Interviewer: The starting design is a nanobody against a DUF2185 domain-containing protein from Myxococcota.

Target: METPMSDREFAAYVCDHVFEGSRPVLLVAHEDGAWQFLCGDSHGSDAIPRVVGMNHILDADPSLRDVLNLPNNWEAERSSVGLAWTRTRLDPTAQ

Nanobody: QVQLVESGGGLVQAGGSLRLSCAASGFTGSIYAMAWFRRAPGKEREFVAAIGSVDGSRFYTDSVKGRFTISRDHAKNTVSLQMNSLRPEDTAVYYCAALFSRPRSRRLPTYWGQGTRVTVSA

Predicted starting complex, target first:
């Protein structure tokens, strides 16, 4: 059987709100092979995406392990930490 | 507009080396992260390596760690991937990706190059 993903170090993309710790992760996207961990708010042009190790994000919020089985081109969203994830397939991209 | 142009792909024997390059142009802001992804025949695109523009942090998928090195030329907005000890399973189209700030989305938009083919023969 496969080893769980939690044993591997992957790059994760985070918005600056998650990076700074000012907002919790409420939106997780697995899109085009990339993992994003996001605050769930719309981002303006001044948002600064950051790259961190996956283990760092999971150490900060272990509940995120619940969505690591998210298939490519899916996202998961929750209303707040501790609530259930709603999983949605992303629309096929125009590009 | 933003263009990403990959180069350096080719055919190489197992154990050999290649150096990929990706040049970014046509942007009006800062590129905050650059990365390499790859798509092997019949598979989905997967992460290979990334470098953050703010702190220069480097990340690799486990299967390439110790063999691949990502680097960036700050003056030219160019990212390179030095691939050593290549294996047949590294055969894929390699794509350059750039992340930058953009309104209109809760997700962070990524710009992709057209890809450069790497073939590693046994």
């Amino acid at each position: 059987m496969e080893t769980p993903m939690s044993d591997r170090e992957f790059a994760a993309y985070v918005c600056d709100h998650v990076f700074e710790g000012s907002r919790p992760v409420l939106l997780v996207a697995h899109e085009d092979g990339a993992w994003q961990f996001l605050c769930g708010d719309s981002h303006g042009s001044d948002a600064i995406p950051r790259v961190v190790g996956m283990n760092h994000i999971l150490d900060a919020d272990p509940s995120l392990r619940d969505v690591l089985n998210l298939p490519n081109n899916w996202e998961a969203e929750r209303s707040s930490v501790g609530l259930a994830w709603t999983r949605t397939r992303l629309d096929p991209t125009a590009q | 507009q933003v263009q990403l142009v990959e180069s350096g792909g080719g055919l190489v024997q197992a154990g050999g080396s290649l150096r990929l390059s990706c040049a970014a142009s046509g942007f009006t802001g800062s590129i905050y992260a650059m990365a390499w992804f790859r798509r092997a025949p019949g598979k989905e695109r997967e992460f290979v390596a990334a470098i953050g523009s703010v702190d220069g942090s480097r990340f690799y998928t486990d299967s390439v760690k110790g063999r691949f090195t990502i680097s960036r030329d700050h003056a030219k907005n160019t990212v390179s991937l030095q691939m050593n000890s290549l294996r047949p399973e590294d055969t894929a189209v390699y794509y350059c990706a750039a992340l930058f700030s953009r309104p209109r989305s809760r997700r962070l938009p990524t710009y992709w190059g057209q890809g450069t083919r790497v073939t590693v023969s046994a």

How does it sit?

Designer: Every structure and outcome here is computed, and nothing is measured. Numbering is sequential along each chain, not by an antibody scheme.

CDR3 supplies much of the interface. Its Arg106 pairs with target Glu77, Arg107 pairs with target Glu31 and Glu75, and Leu108 nestles against the target's strands. In CDR2, Phe59 covers target Ala11 and Val51 through Gly53. Framework residues Phe37, Phe47 and Trp112 also make contact. This is our first template, and only a variant that ranks higher replaces it.

Interviewer: What does V54I do?

Designer: Val54 in CDR2 rests against target Arg50. The substitution leaves predicted binding about the same, so valine stays. Isoleucine meets the same arginine, and binder Phe47 picks up target Phe10, apparently to little effect.

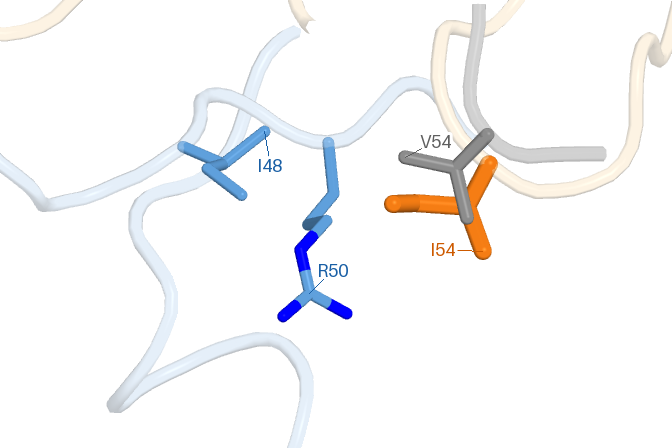
V54I near target Ile48 and Arg50, with the old side chain gray, the new one orange and target residues blue. In every panel, a dashed line is a polar contact in that particular model; only those that persist from model to model count as bonds in the text.

Interviewer: And L108F?

Designer: Leu108 in CDR3 lies among target Tyr13, Gln36, Leu38 and Pro49, its backbone hydrogen-bonded to Gln36. Phenylalanine is predicted to boost binding and enters the template. It gives up Tyr13, keeps the rest and reaches target Cys15, His43 and Ala47. The larger ring probably fills this pocket better, outweighing a lost hydrogen bond from binder Arg106 to target Gly40.

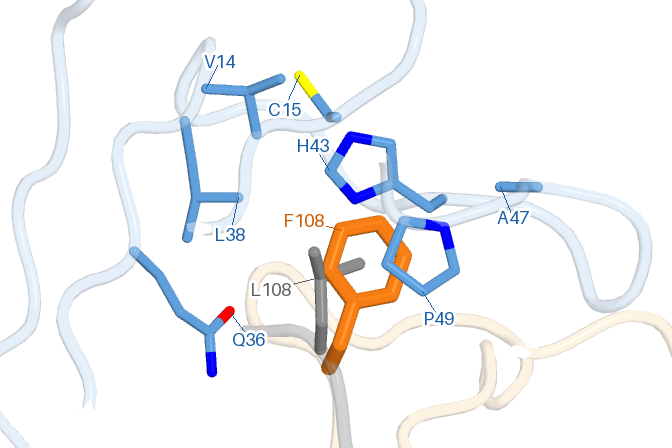
L108F among target Cys15, Gln36, Leu38, His43, Ala47 and Pro49.

Interviewer: What about L99V?

Designer: Leu99, early in CDR3, touches target Tyr13 and Pro49. Valine is computed to be neutral, and leucine remains. The shorter side chain reaches both partners, suggesting that either aliphatic residue suffices.

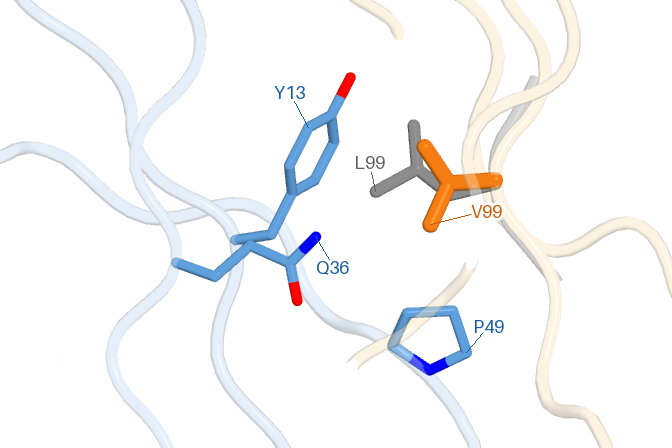
L99V beside target Tyr13, Gln36 and Pro49.

Interviewer: How do G52D and R104G fare together?

Designer: Gly52 in CDR2 has no lasting contact, while Arg104 in CDR3 bonds backbone to backbone with target His43. The pair is predicted to stabilize the complex, and both carry forward.

Asp52 forms a salt bridge with target Arg50 and a hydrogen bond to the backbone of target Val51. Binder Asp55 now pairs with Arg50 too. Gly104 keeps the His43 bond and adds one to target Ser42. Charge pairing and a more flexible loop could each help, but neither substitution is tested alone.

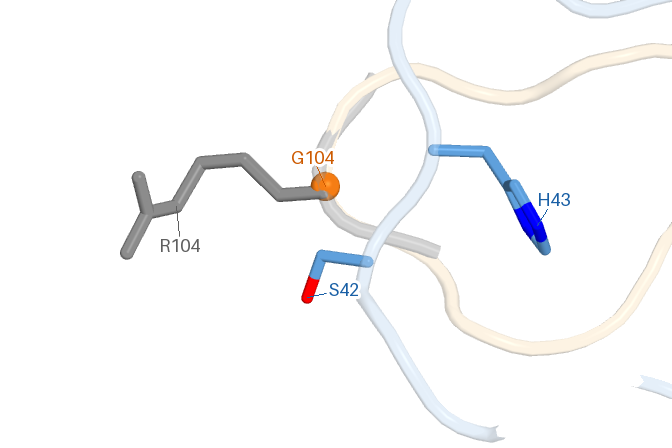
R104G beside target Ser42 and His43.

Interviewer: What happens with P103N and R107W?

Designer: Both are in CDR3. Pro103 rests on target Ser45, and Arg107 lies against target Ala29, Leu38 and Leu90 while bridging to Glu31 and Glu75. Predicted binding hardly moves, so neither is kept.

Asn103 only grazes the target. Trp107 trades the salt bridges for packing against target Glu31, Gln36, Leu90, Pro92 and Gln95. Binder Thr110 gains a hydrogen bond to Glu31, while binder Arg106 and Phe108 lose contacts with target His43. The gains and losses may cancel.

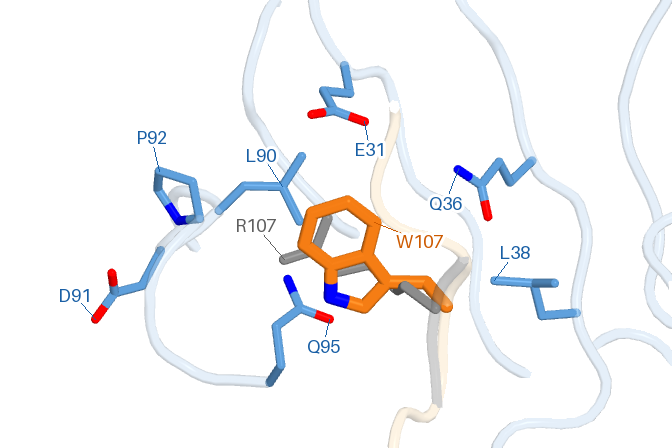
R107W among target Glu31, Gln36, Leu90, Pro92 and Gln95.

Interviewer: And T110I?

Designer: Thr110, late in CDR3, just brushes target Gln36. The substitution is computed to be favorable and joins the template. Ile110 lies against target Glu31. Binder Ala50 gains target Val51, and binder Phe108 exchanges target His43 for Ile48. A larger nonpolar side chain plausibly fits this edge more snugly.

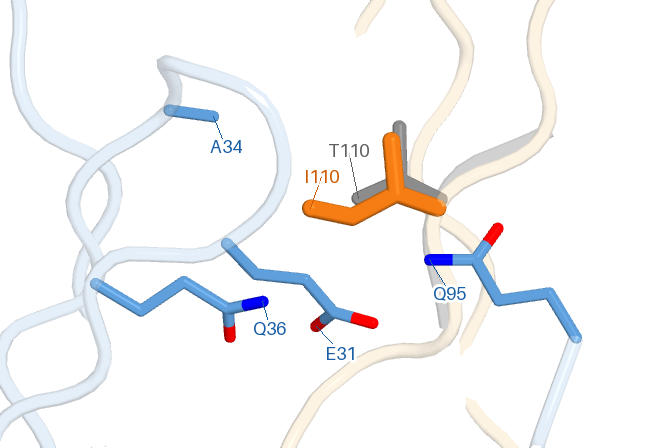
T110I near target Glu31, Ala34, Gln36 and Gln95.

Interviewer: What about S53F with F100T?

Designer: Ser53 in CDR2 skims target Ile48 and Pro49, and Phe100 in CDR3 has no consistent partner. This variant is predicted to boost binding and becomes the template.

Phe53 makes no persistent contact, and Thr100 scarcely reaches Pro49. CDR1 contacts shift, however: Tyr32 settles on target Ile48 and Pro49 as binder Ile31 and Ala33 lose contacts. Binder Pro103 also gains target Gly44. The benefit may come indirectly from loop shape, and cannot be assigned to either substitution.

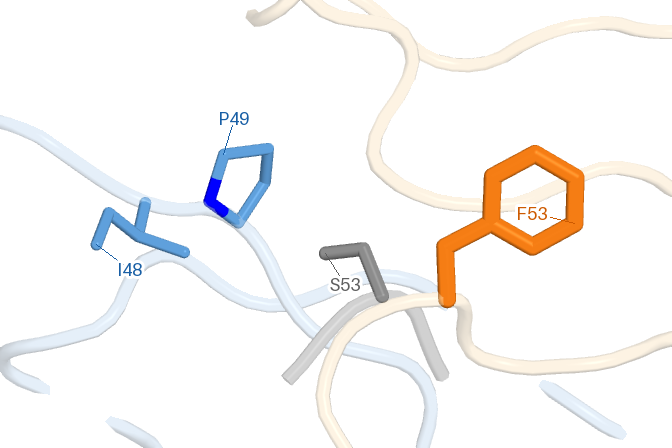
S53F near target Ile48 and Pro49.

Interviewer: How does V54I do alongside R106K?

Designer: Val54 still touches target Arg50. Arg106 in CDR3 lies along target Leu27, Gly40 and Asp41, bonds through its backbone to His43, and pairs with Glu75 and Glu77. The computed effect is negligible, and the template stands. Ile54 adds target Ile48, while Lys106 retains everything but the Glu75 bridge. Keeping a long, positive side chain may be enough here.

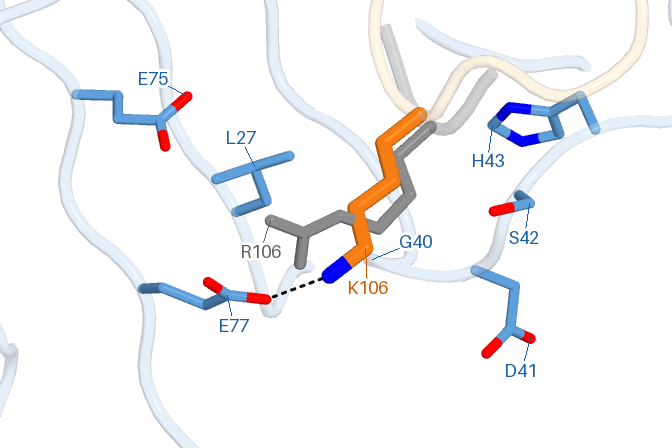
R106K among target Leu27, Gly40, Asp41, His43, Glu75 and Glu77.

Interviewer: What does L99V do in this template?

Designer: Leu99 still sits against target Tyr13 and Pro49. Predicted stability is again essentially unchanged, so leucine stays. Valine holds both contacts. Hydrogen bonds appear from binder Arg45 and Ser101 to the backbones of target Asp32 and Ala47, respectively, without evident benefit.

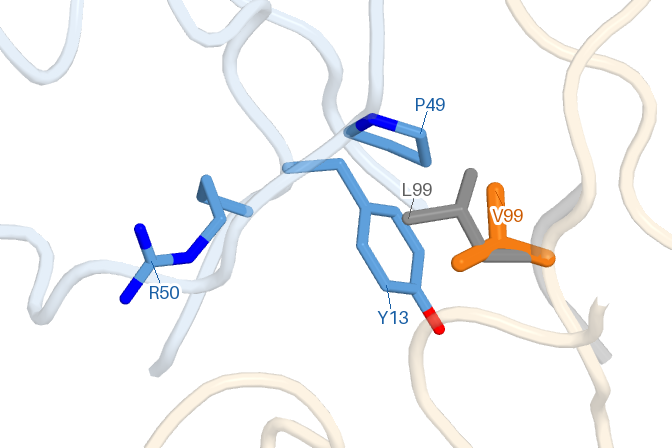
L99V beside target Tyr13, Pro49 and Arg50.

Interviewer: And S57D with R58K?

Designer: Neither Ser57 nor Arg58 in CDR2 stays in contact with the target. The pair is computed to be neutral and is not adopted. The replacements find no partners either, which may be why the added negative charge matters little.

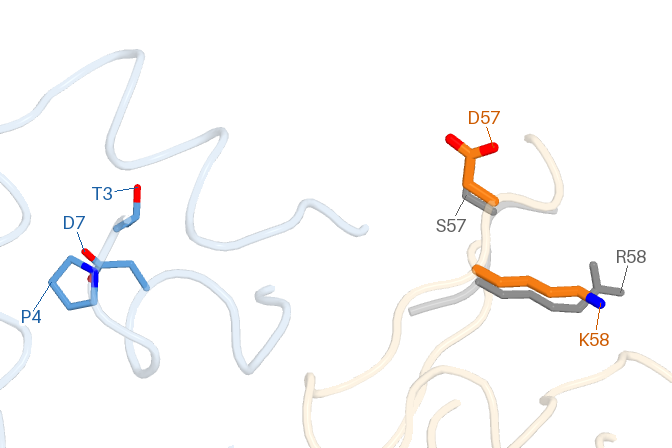
S57D and R58K with target Thr3, Pro4 and Asp7.

Interviewer: What about S57H with F108K?

Designer: Ser57 has no regular partner, whereas Phe108 sits among target Cys15, Leu38, His43, Ala47 and Pro49. This variant is predicted to destabilize the complex greatly and is set aside.

His57 remains unengaged. Lys108 hydrogen-bonds to His43 but loses Leu38 and Ala47, and binder Ser105 and Arg106 lose their backbone bonds to His43. Putting a charge in a largely nonpolar pocket is the likely cause, although the pairing leaves that unproven.

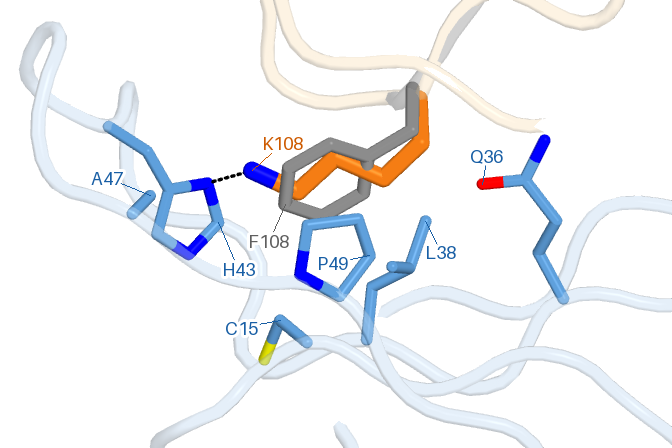
F108K among target Cys15, Gln36, Leu38, His43, Ala47 and Pro49.

Interviewer: How does R58S fare?

Designer: Arg58 has no sustained contact with the target. Serine is predicted to diminish binding, so arginine remains. Ser58 has no partner either, and the contacts do not explain the loss.

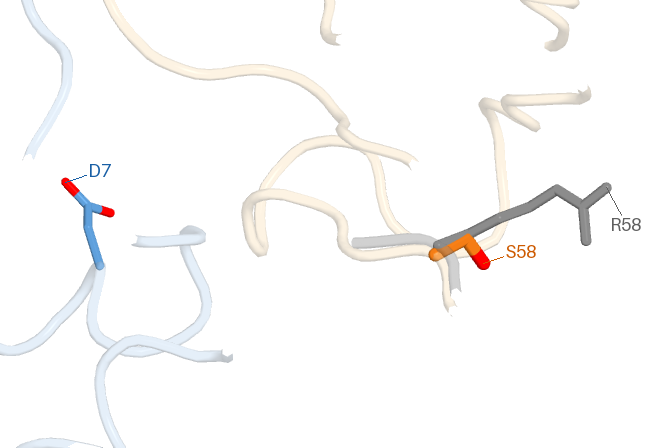
R58S with target Asp7.

Interviewer: And I110K?

Designer: In the current template, Ile110 leans on target Tyr13. Lysine is computed to be unfavorable and is dropped. It keeps Tyr13, adds target Ala34 and forms a salt bridge with target Glu31. That bridge may not repay the cost of stripping water from the charged groups.

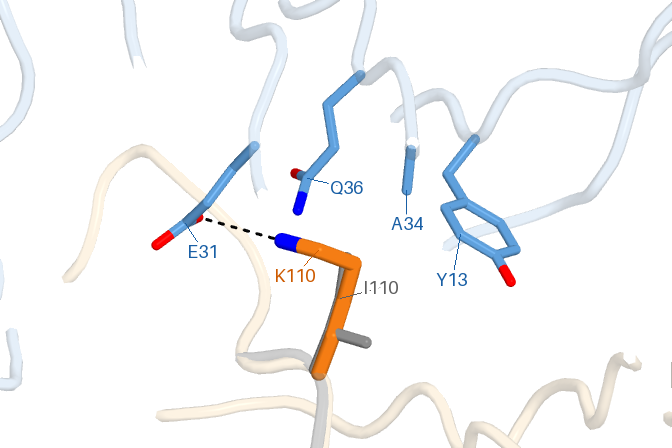
I110K near target Tyr13, Glu31, Ala34 and Gln36.

Interviewer: What does R58H do?

Designer: It replaces the same unengaged CDR2 arginine. Predicted binding holds level, and the template is unchanged. His58 makes no lasting contact, though binder Arg45 gains a hydrogen bond to the backbone of target Asp32. Why histidine is tolerated where serine is not remains unclear.

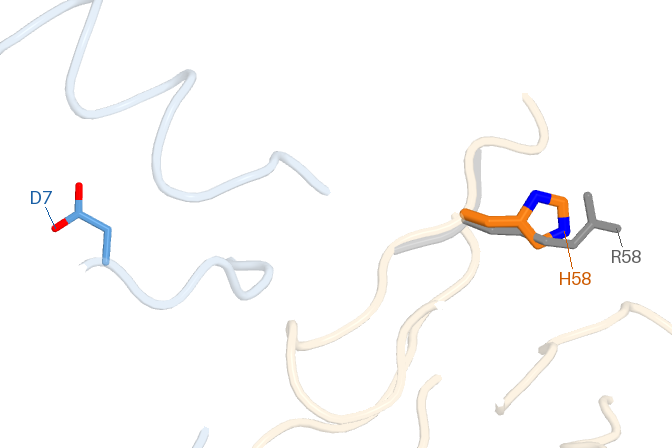
R58H with target Asp7.

Interviewer: What about P103Q?

Designer: Pro103 in CDR3 lies on target loop residues Gly44 and Ser45. Glutamine makes little computed difference, so proline stays. It keeps both contacts and bonds to the Ser45 backbone, while binder Ser101 bonds to target Ala47. Those bonds may merely offset the loss of proline's rigidity.

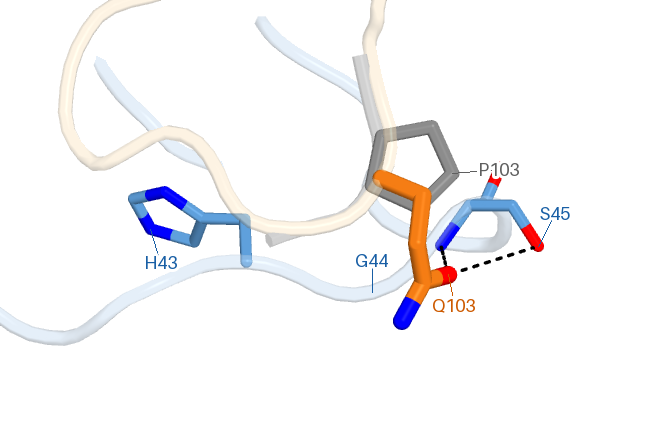
P103Q beside target His43, Gly44 and Ser45.

Interviewer: And A50F with F59I?

Designer: In CDR2, Ala50 lightly touches target Ala11 and Val51, while Phe59 spans target Ala11, Val51, Val52 and Gly53. Together the substitutions are predicted to diminish binding sharply, and neither is kept. Phe50 contacts target Ala11, Tyr13 and Val51, and Ile59 loses Gly53. Crowding at position 50, loss of the flat ring at 59, or both could be responsible.

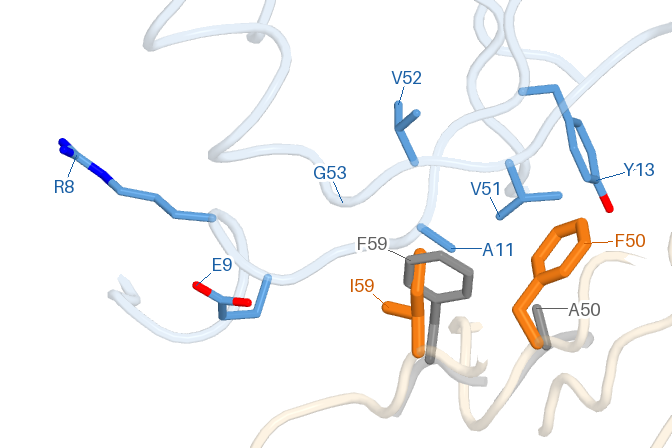
A50F and F59I near target Ala11, Tyr13, Val51, Val52 and Gly53.

Interviewer: Which design ranks highest overall?

Designer: The one carrying G52D, S53F, F100T, R104G, L108F and T110I. It is predicted to bind far better than the start, with a confidently modelled interface.

Final sequence: QVQLVESGGGLVQAGGSLRLSCAASGFTGSIYAMAWFRRAPGKEREFVAAIDFVDGSRFYTDSVKGRFTISRDHAKNTVSLQMNSLRPEDTAVYYCAALTSRPGSRRFPIYWGQGTRVTVSA

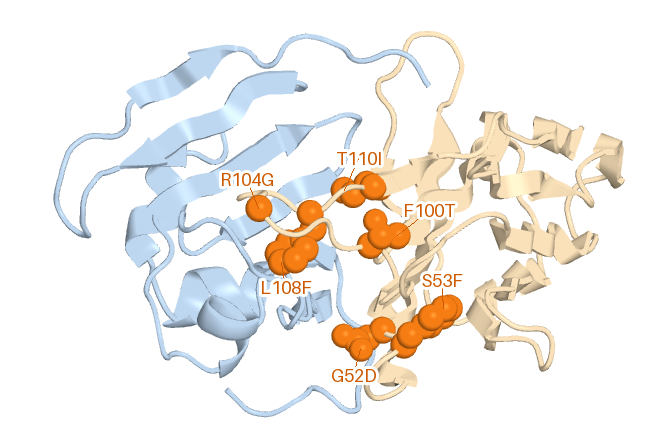
The whole final complex, with the target pale blue, the binder pale orange and side chains that differ from the start as orange spheres.

Interviewer: What does this target want from a binder?

Designer: The predictions favor an aromatic ring at binder position 108, in the pocket around target Leu38 and Pro49, with aliphatic residues at 99 and 110 against target Tyr13. Residues 104 to 106 hold target His43 through their backbone. Arginines at 106 and 107 meet the target's glutamates, though variants with Lys106 or Trp107 rank similarly.

In CDR2, the favored arrangement has aspartates at 52 and 55 facing target Arg50, a small residue at 50 and an aromatic one at 59. Asp52 with Gly104, and Phe53 with Thr100, are supported only as pairs.

The predictions argue against lysine at 110 and probably at 108, serine at 58, and moving the ring from 59 to 50. Extra hydrogen bonds or salt bridges do not by themselves ensure better predicted binding, so they are best added where the nonpolar fit is preserved.